Reshaping a minibinder against the chaperone Skp

The target is the outer membrane chaperone Skp (OmpH) from Hirschia: MSLKKLIVAFSTLFLLSPAVMQATAQTNVIVIDQAKIMTQSKAGKDVTKKLNNIAEQINKELKPSADSLQAEGQSLQTTLAPLNQNAIAQDKALVTRIQNFEKRRVELQKTQQKRAAELELTRRDAWQKFFVALEPALQAAITETSADIVIDRSSTIHTGEGVDQTDLIISKLDASTPTISVTKQSLPVPKN

The starting design is a 64-residue minibinder: MDSDDDDSEEALEAFKEALPDWLDVLEKILDSGDIDTFLSTADKASAILSSAIRSFFRAIYSSS

A model of the two together, with the target as the first chain:
Amino acid sequence: MSLKKLIVAFSTLFLLSPAVMQATAQTNVIVIDQAKIMTQSKAGKDVTKKLNNIAEQINKELKPSADSLQAEGQSLQTTLAPLNQNAIAQDKALVTRIQNFEKRRVELQKTQQKRAAELELTRRDAWQKFFVALEPALQAAITETSADIVIDRSSTIHTGEGVDQTDLIISKLDASTPTISVTKQSLPVPKN
Amino acid sequence: MDSDDDDSEEALEAFKEALPDWLDVLEKILDSGDIDTFLSTADKASAILSSAIRSFFRAIYSSS
């Protein structure tokens, strides 16, 4: 066996060993921006759109009562402006009118509070479903990047190029779960 | 006697001042098309108007 063949075989072995050892020595850290996933993914935009549509539906439901109360409130403001308390108290029709305005205002307030509480529960349920759908997309990104640690961008001072995998997660979430079902939550009608 | 008249007129003026504030909040809620605006504005002027109205009715019933 010639010395030249021995040198070539030895050189080939050295070229393989350093590359393998460098690949196994690193800890892989990726950074994700959860806020960006929520605002820029198809699923996140779908949740936001559906929640805003429900808020708009609530306003359309309340609008007839609110417009009527607004008109009556403006009329009362004008009617009461020149009157002192004695003049108001002696006008039984006006006192009844103010009492009826207050009853209708309290009823509207109770309905607004009930709808606000229901909307809050609906929002929590919708975003919970979003994060459940996000979990397999995150896992797929962890596997693809061989990540050992995942850090949220809000918890970092600096991130270098190539460690941010937010767009990868968005791409996987957009492919698997482009929409989230949003189910209106209900509360019992308040007594009185 | 002077004290009673001043309290009654103060309650009336508080009601008159609170009413347009409540009307303004109501209009802002109705113009909203998003969940954050709806949730943030639902409570703002409601407590002030409720207090002013209760004081006003107390004053009216005391004087009648």

All structures and binding outcomes here are computed predictions, not measurements.

The binder lays two helices against a largely helical target surface. On helix 1, L12 meets target I88, F15 meets target L80, and L19 and W22 share target F101, while K16 hydrogen-bonds to the target backbone. In the connecting loop, I35 and F38 reach target L119. Helix 2 runs back, setting L49 against target R105 and F57 against target I98. Each variant makes swaps in the best binder so far, called the parent sequence.

1. Here L19->S, W22->E, S46->Y and Y61->L sharply lower predicted binding. The variant has no reliable placement, so its contacts are unknown. Stripping the hydrophobic L19 and W22 from target F101 is a plausible cause, though the swaps cannot be separated.

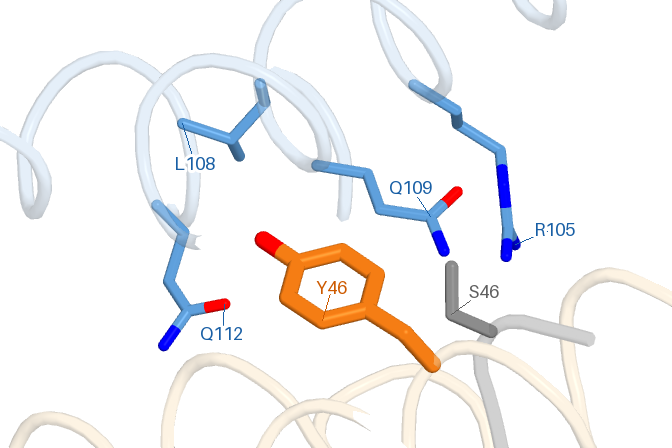
S46->Y near target R105, L108, Q109 and Q112, with the old side chain gray, the new one orange and target residues blue. Dashes in these pictures mark polar contacts in a single prediction; some don't hold up in repeat predictions, and the text doesn't count them.

2. With S8->A, E9->Q and L30->I in place, the target is predicted to be engaged far better than by the parent sequence. Q9 rests against target Q85, which E9 only grazes, while A8 and I30 keep their predecessors' partners. Alanine and the loss of a negative charge may steady the acidic start of helix 1. All three swaps carry forward.

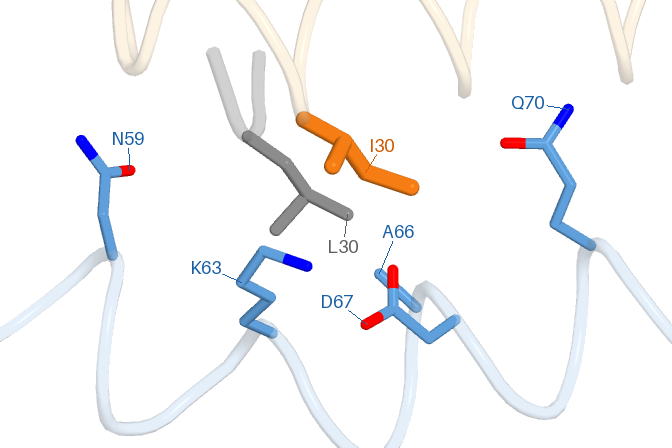
L30->I beside target K63, A66 and Q70.

3. Q9->T, W22->E, L39->N and D43->Q are expected to disfavor complex formation. E22 makes a salt bridge with target R105 but gives up the tryptophan's packing against target L69 and F101, and Q43 loses a hydrogen bond to target Q113. The new charge pair apparently cannot repay these losses.

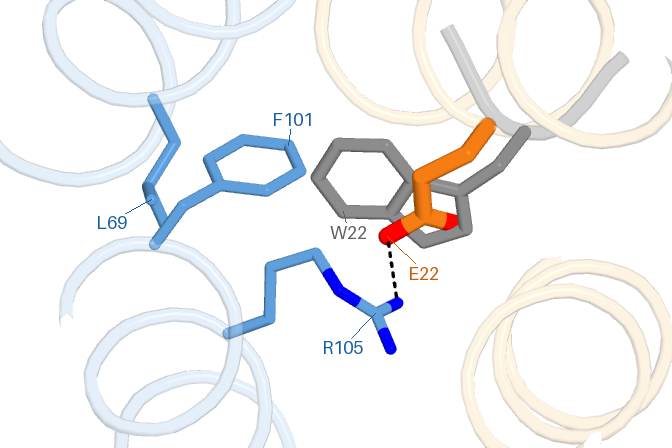
W22->E with target L69, F101 and R105.

4. The computed verdict on E27->A and F56->Y is essentially unchanged binding. On helix 2, Y56 lies against target Q85 and I88 just as F56 does, suggesting that either ring fits. The parent sequence stays.

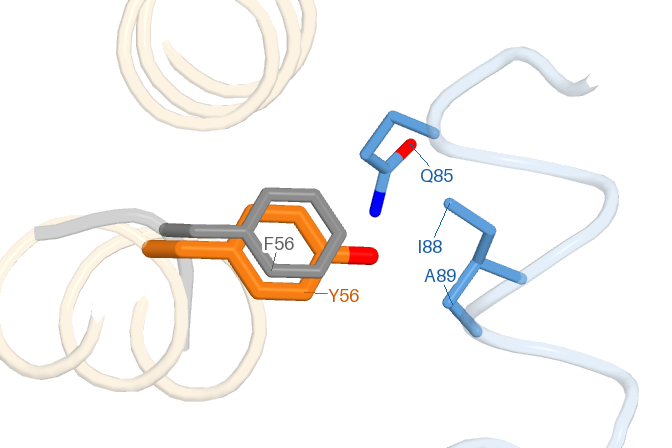
F56->Y beside target Q85, I88 and A89.

5. The change is L19->M, L26->F, F38->L and L49->W, and the modeled hold on the target is much looser. No dependable pose emerges. The replaced leucines sit against target residues including F101, L69 and R105, and larger side chains may be hard to accommodate all at once.

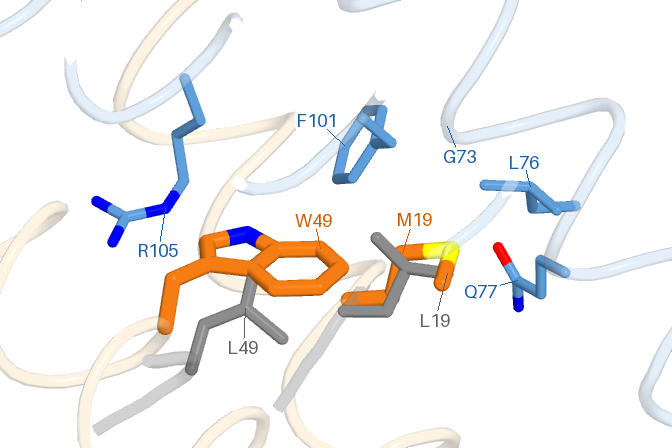
L19->M and L49->W among target L76, Q77, F101 and R105.

6. With L49->D and I60->F, the binder's predicted hold loosens greatly. F60 adds contact with target I88 and V95, but D49 leaves target R105, the binder shifts, and W22 comes off target L69 and F101. Despite its complementary charge, aspartate seems a poor substitute for nonpolar packing along that arginine.

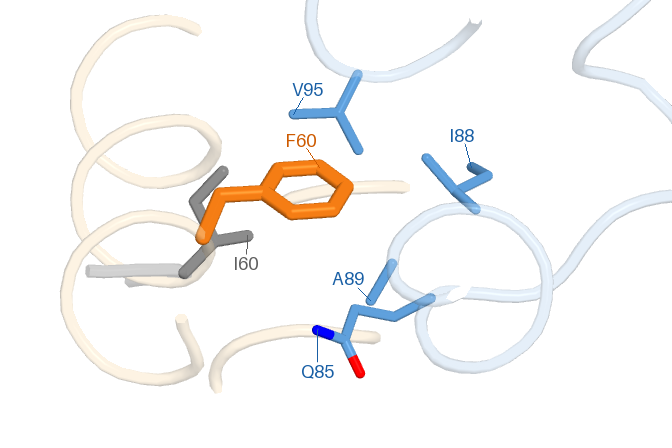
I60->F near target I88, A89 and V95, with the old binder laid onto the new pose.

7. Here L49->Y, I53->R and Y61->L lower computed binding steeply. Y49 hydrogen-bonds to target E102, but R53 loses the isoleucine's contact there, and L61 cannot keep the tyrosine's hydrogen bond to target Q99. The binder moves, again parting W22 from target F101, perhaps because the middle of helix 2 is crowded.

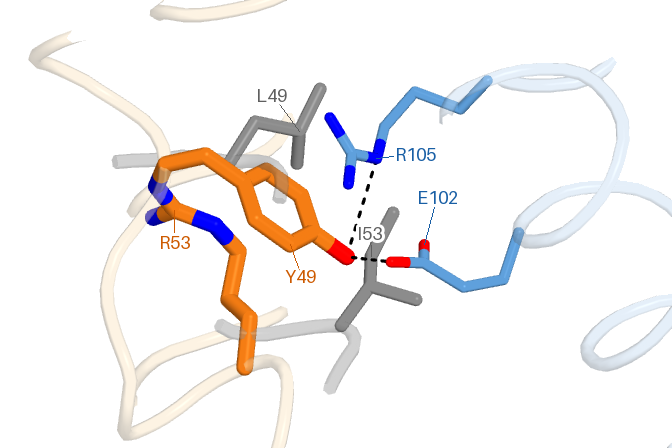
L49->Y and I53->R near target E102 and R105, with the old binder laid onto the new pose.

8. With D5->K and I35->L in place, modeled engagement is better than with the parent sequence. Loop residue 35 moves from target A116 to target N59, L62, K63 and A66, adding a backbone hydrogen bond to that asparagine. K5 only brushes target Q85, so the reseated loop is the likelier explanation. Both swaps are kept.

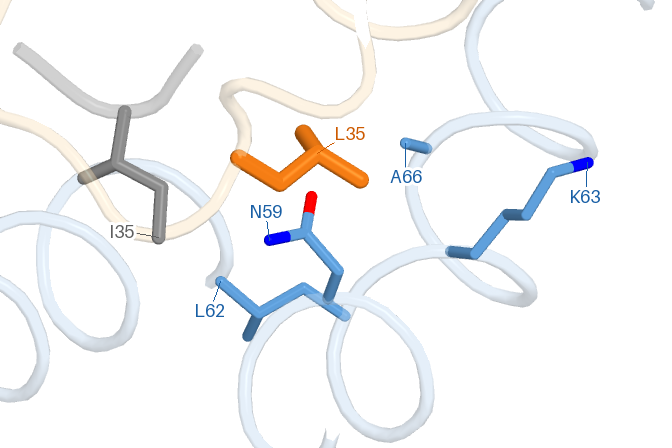
I35->L with target N59, L62, K63 and A66, the old binder laid onto the new pose.

9. K5->L, Q9->D and F57->K are predicted to strongly disfavor complex formation. F57 covers target V95, I98 and Q99, whereas K57 finds no lasting partner, and D9 slips from target Q85. A charged side chain probably suits the largely nonpolar patch under position 57 poorly.

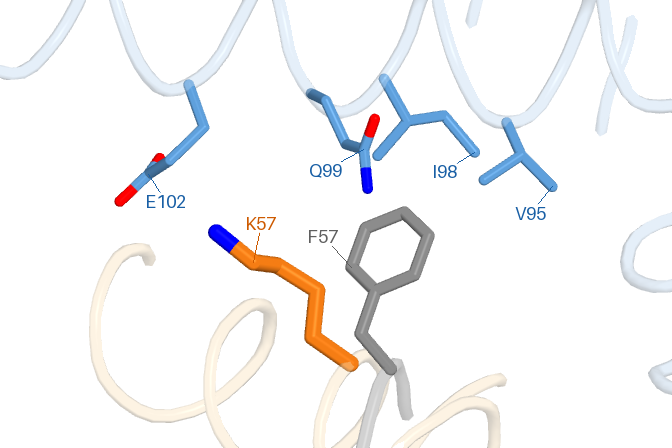
F57->K near target V95, I98, Q99 and E102.

10. The modeled verdict on S46->A and F57->R is greatly reduced binding. A46 keeps a backbone hydrogen bond to target R105 but lacks the hydroxyl that bonds to target R105 and Q109. R57 merely skims target Q99, again suggesting that the ring matters.

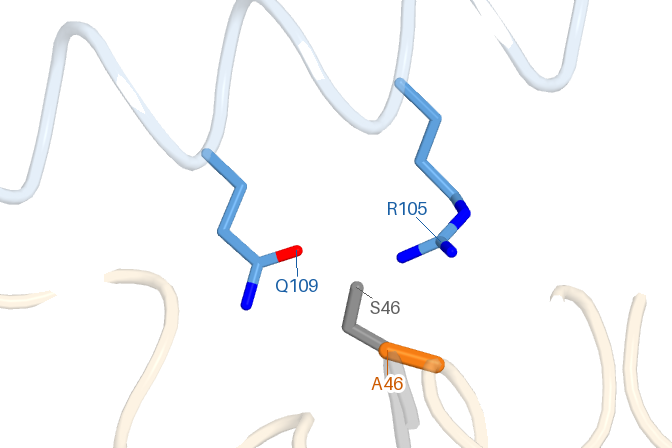
S46->A beside target R105 and Q109.

11. The change is I30->Q, L49->V and Y61->F, and the predicted hold is about as tight as before. Q30 still meets target A66, V49 still meets target R105, and residue 61 is peripheral either way. A smaller nonpolar residue thus appears acceptable at 49. The parent sequence stands.

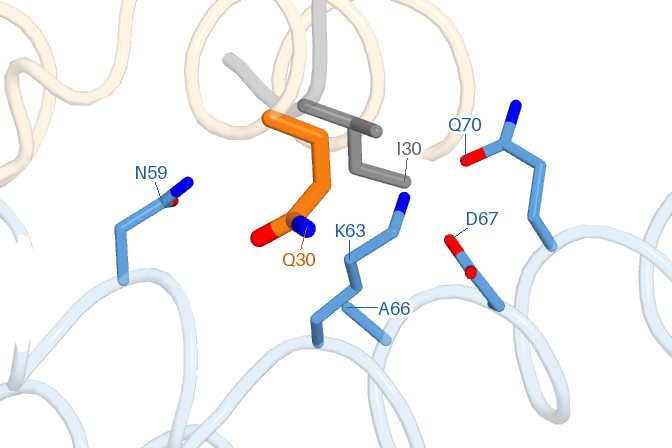
I30->Q near target K63, A66 and Q70.

12. With L12->A, F15->L, L26->F and S46->G, the computed hold loosens. F26 gains target A66 and L108, but A12 lets go of target N84 and I88, L15 hardly reaches target L80 and I98, and G46 keeps only its backbone bond. Shrinking residues 12 and 15 may cost more than the new ring returns.

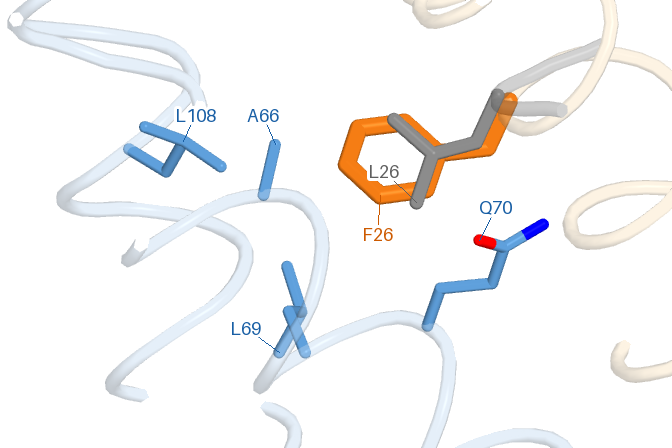
L26->F among target A66, L69, Q70 and L108.

13. Here Q9->S, L12->N and F38->V lower predicted binding. N12 retains target Q85 but loses target N84 and I88, S9 makes only glancing contact, and V38 drops away from target Q113. As in the previous variant, leucine's nonpolar reach at 12 may be missed.

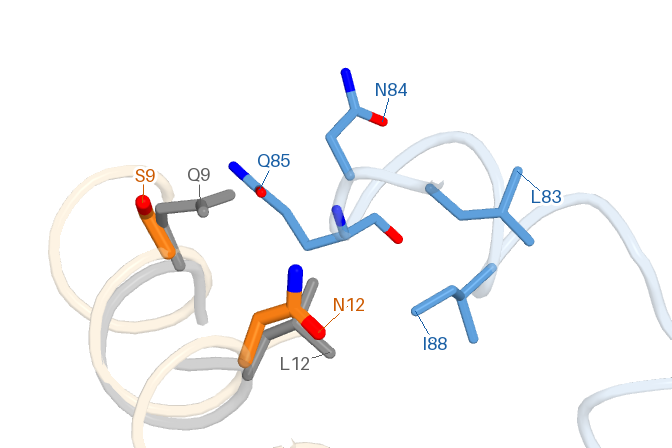
L12->N and Q9->S beside target N84, Q85 and I88.

14. With D34->Y, D43->A and F57->K in place, the target is expected to be engaged far worse than by the parent sequence. Residues 34 and 43 have little contact before or after, while K57 abandons target V95 and I98. Loss of F57 is the common thread with variants 9 and 10, making it the leading suspect, though it is never swapped alone.

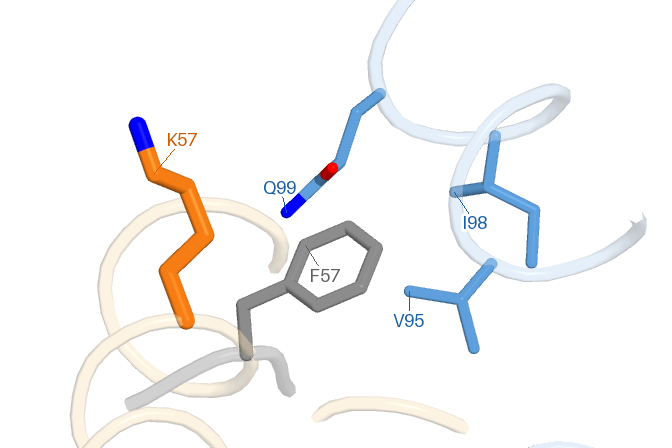
F57->K with target V95, I98 and Q99.

15. Q9->E, L35->W, D36->V and S46->G are predicted to favor complex formation. W35 keeps target N59, L62 and A66 and extends to target I58, L108 and Q112, so its broad ring plausibly ties two helical stretches together. V36 turns from around target N59 to target A116, and E9 hydrogen-bonds to the backbone of target Q85. Losing the S46 hydroxyl is tolerated, which points further toward F57 in variant 10. All four swaps carry forward.

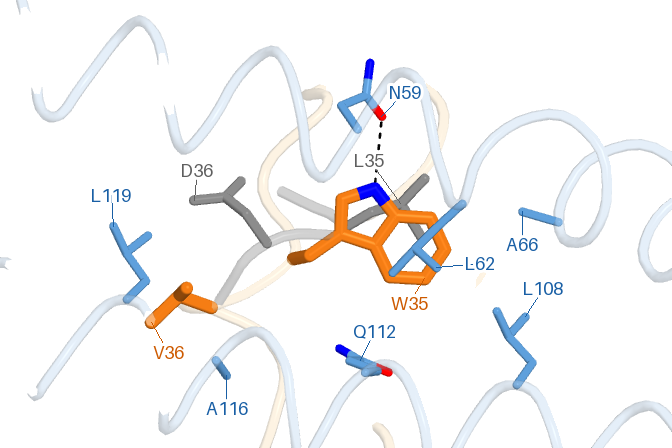
L35->W and D36->V among target N59, L62, L108, Q112 and A116.

16. The computed verdict on F15->Y, L23->M, L39->M and F56->V is much reduced binding. Y15 trades target I98 for target E102, V56 loses the ring's packing against target Q85 and I88, and W22 leaves target F101. The methionines keep most contacts, though M23 loses target Q74, so disturbed aromatic packing seems the likelier cause.

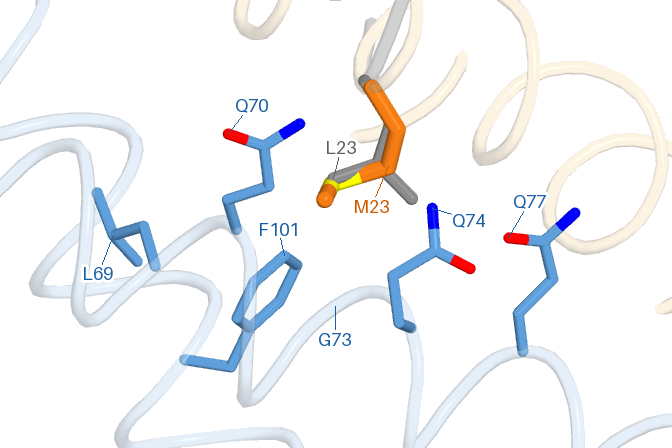
L23->M beside target Q70, G73 and Q74.

17. The change is I30->M, L39->E and F56->Y, and the predicted hold is looser. M30 loses target Q70 and E39 withdraws from target Q112 and Q113, while Y56 adds hydrogen bonds to the target backbone. Since variant 4 tolerates Y56 and variant 11 tolerates a swap at 30, the charge at 39 is the most plausible culprit.

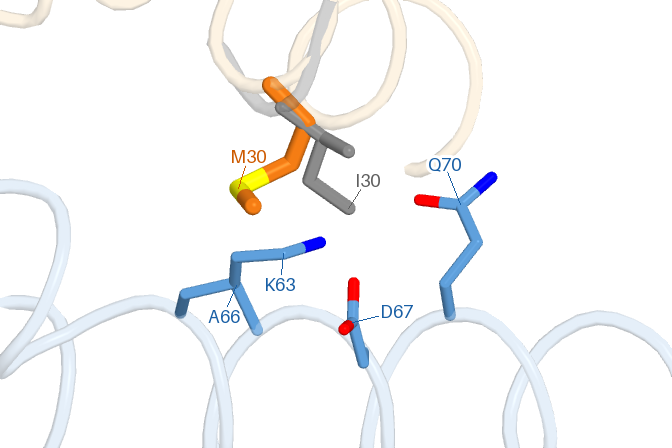
I30->M near target K63, A66 and Q70.

18. With K16->R, I29->S and S50->H, the modeled hold loosens drastically, and no trustworthy pose remains. In the parent sequence, K16 hydrogen-bonds to the backbone of target L80, A81 and L83, and S50 to target E102 and R105, while I29 is marginal. Bulkier replacements may spoil those bonds, but there are no new contacts to confirm it.

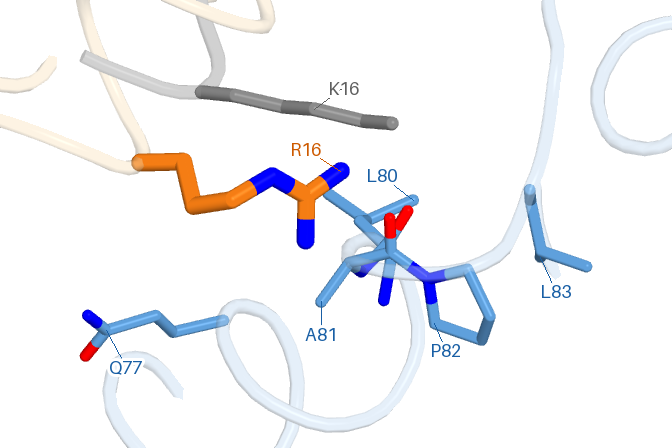
K16->R near target L80, A81 and L83, with the variant laid onto the earlier design's pose.

The best design is variant 15, predicted to bind far better than the start. It carries D5->K, S8->A, L30->I, I35->W, D36->V and S46->G, with position 9 back at glutamate.

Its sequence is: MDSDKDDAEEALEAFKEALPDWLDVLEKIIDSGDWVTFLSTADKAGAILSSAIRSFFRAIYSSS

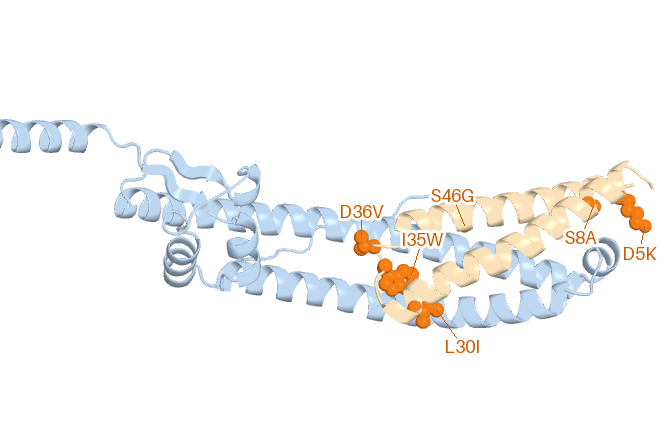
The whole final complex, with the target pale blue, the binder pale orange and side chains that differ from the start as orange spheres.

Against this target, the predictions favor a long hydrophobic face spanning both binder helices. On helix 1, that means leucine at 12 for target I88, phenylalanine at 15 for target L80 and I98, and L19 and W22 around target F101. In the loop, they favor a large hydrophobic residue at 35, with tryptophan reaching both target L62 and L108. On helix 2, they favor a nonpolar residue at 39, leucine or valine at 49, isoleucine at 53, an aromatic ring at 56 and, most consistently, phenylalanine at 57. Binder K16 and S50 supply hydrogen bonds that seem worth keeping, while positions 30, 46 and 61 allow some latitude.

Because the swaps come in groups, each preference is an inference. Together, the predictions argue against shrinking residues 12, 15 and 56, and against placing charge at 22, 39, 49, 53 or 57, even where the target offers an opposite charge nearby.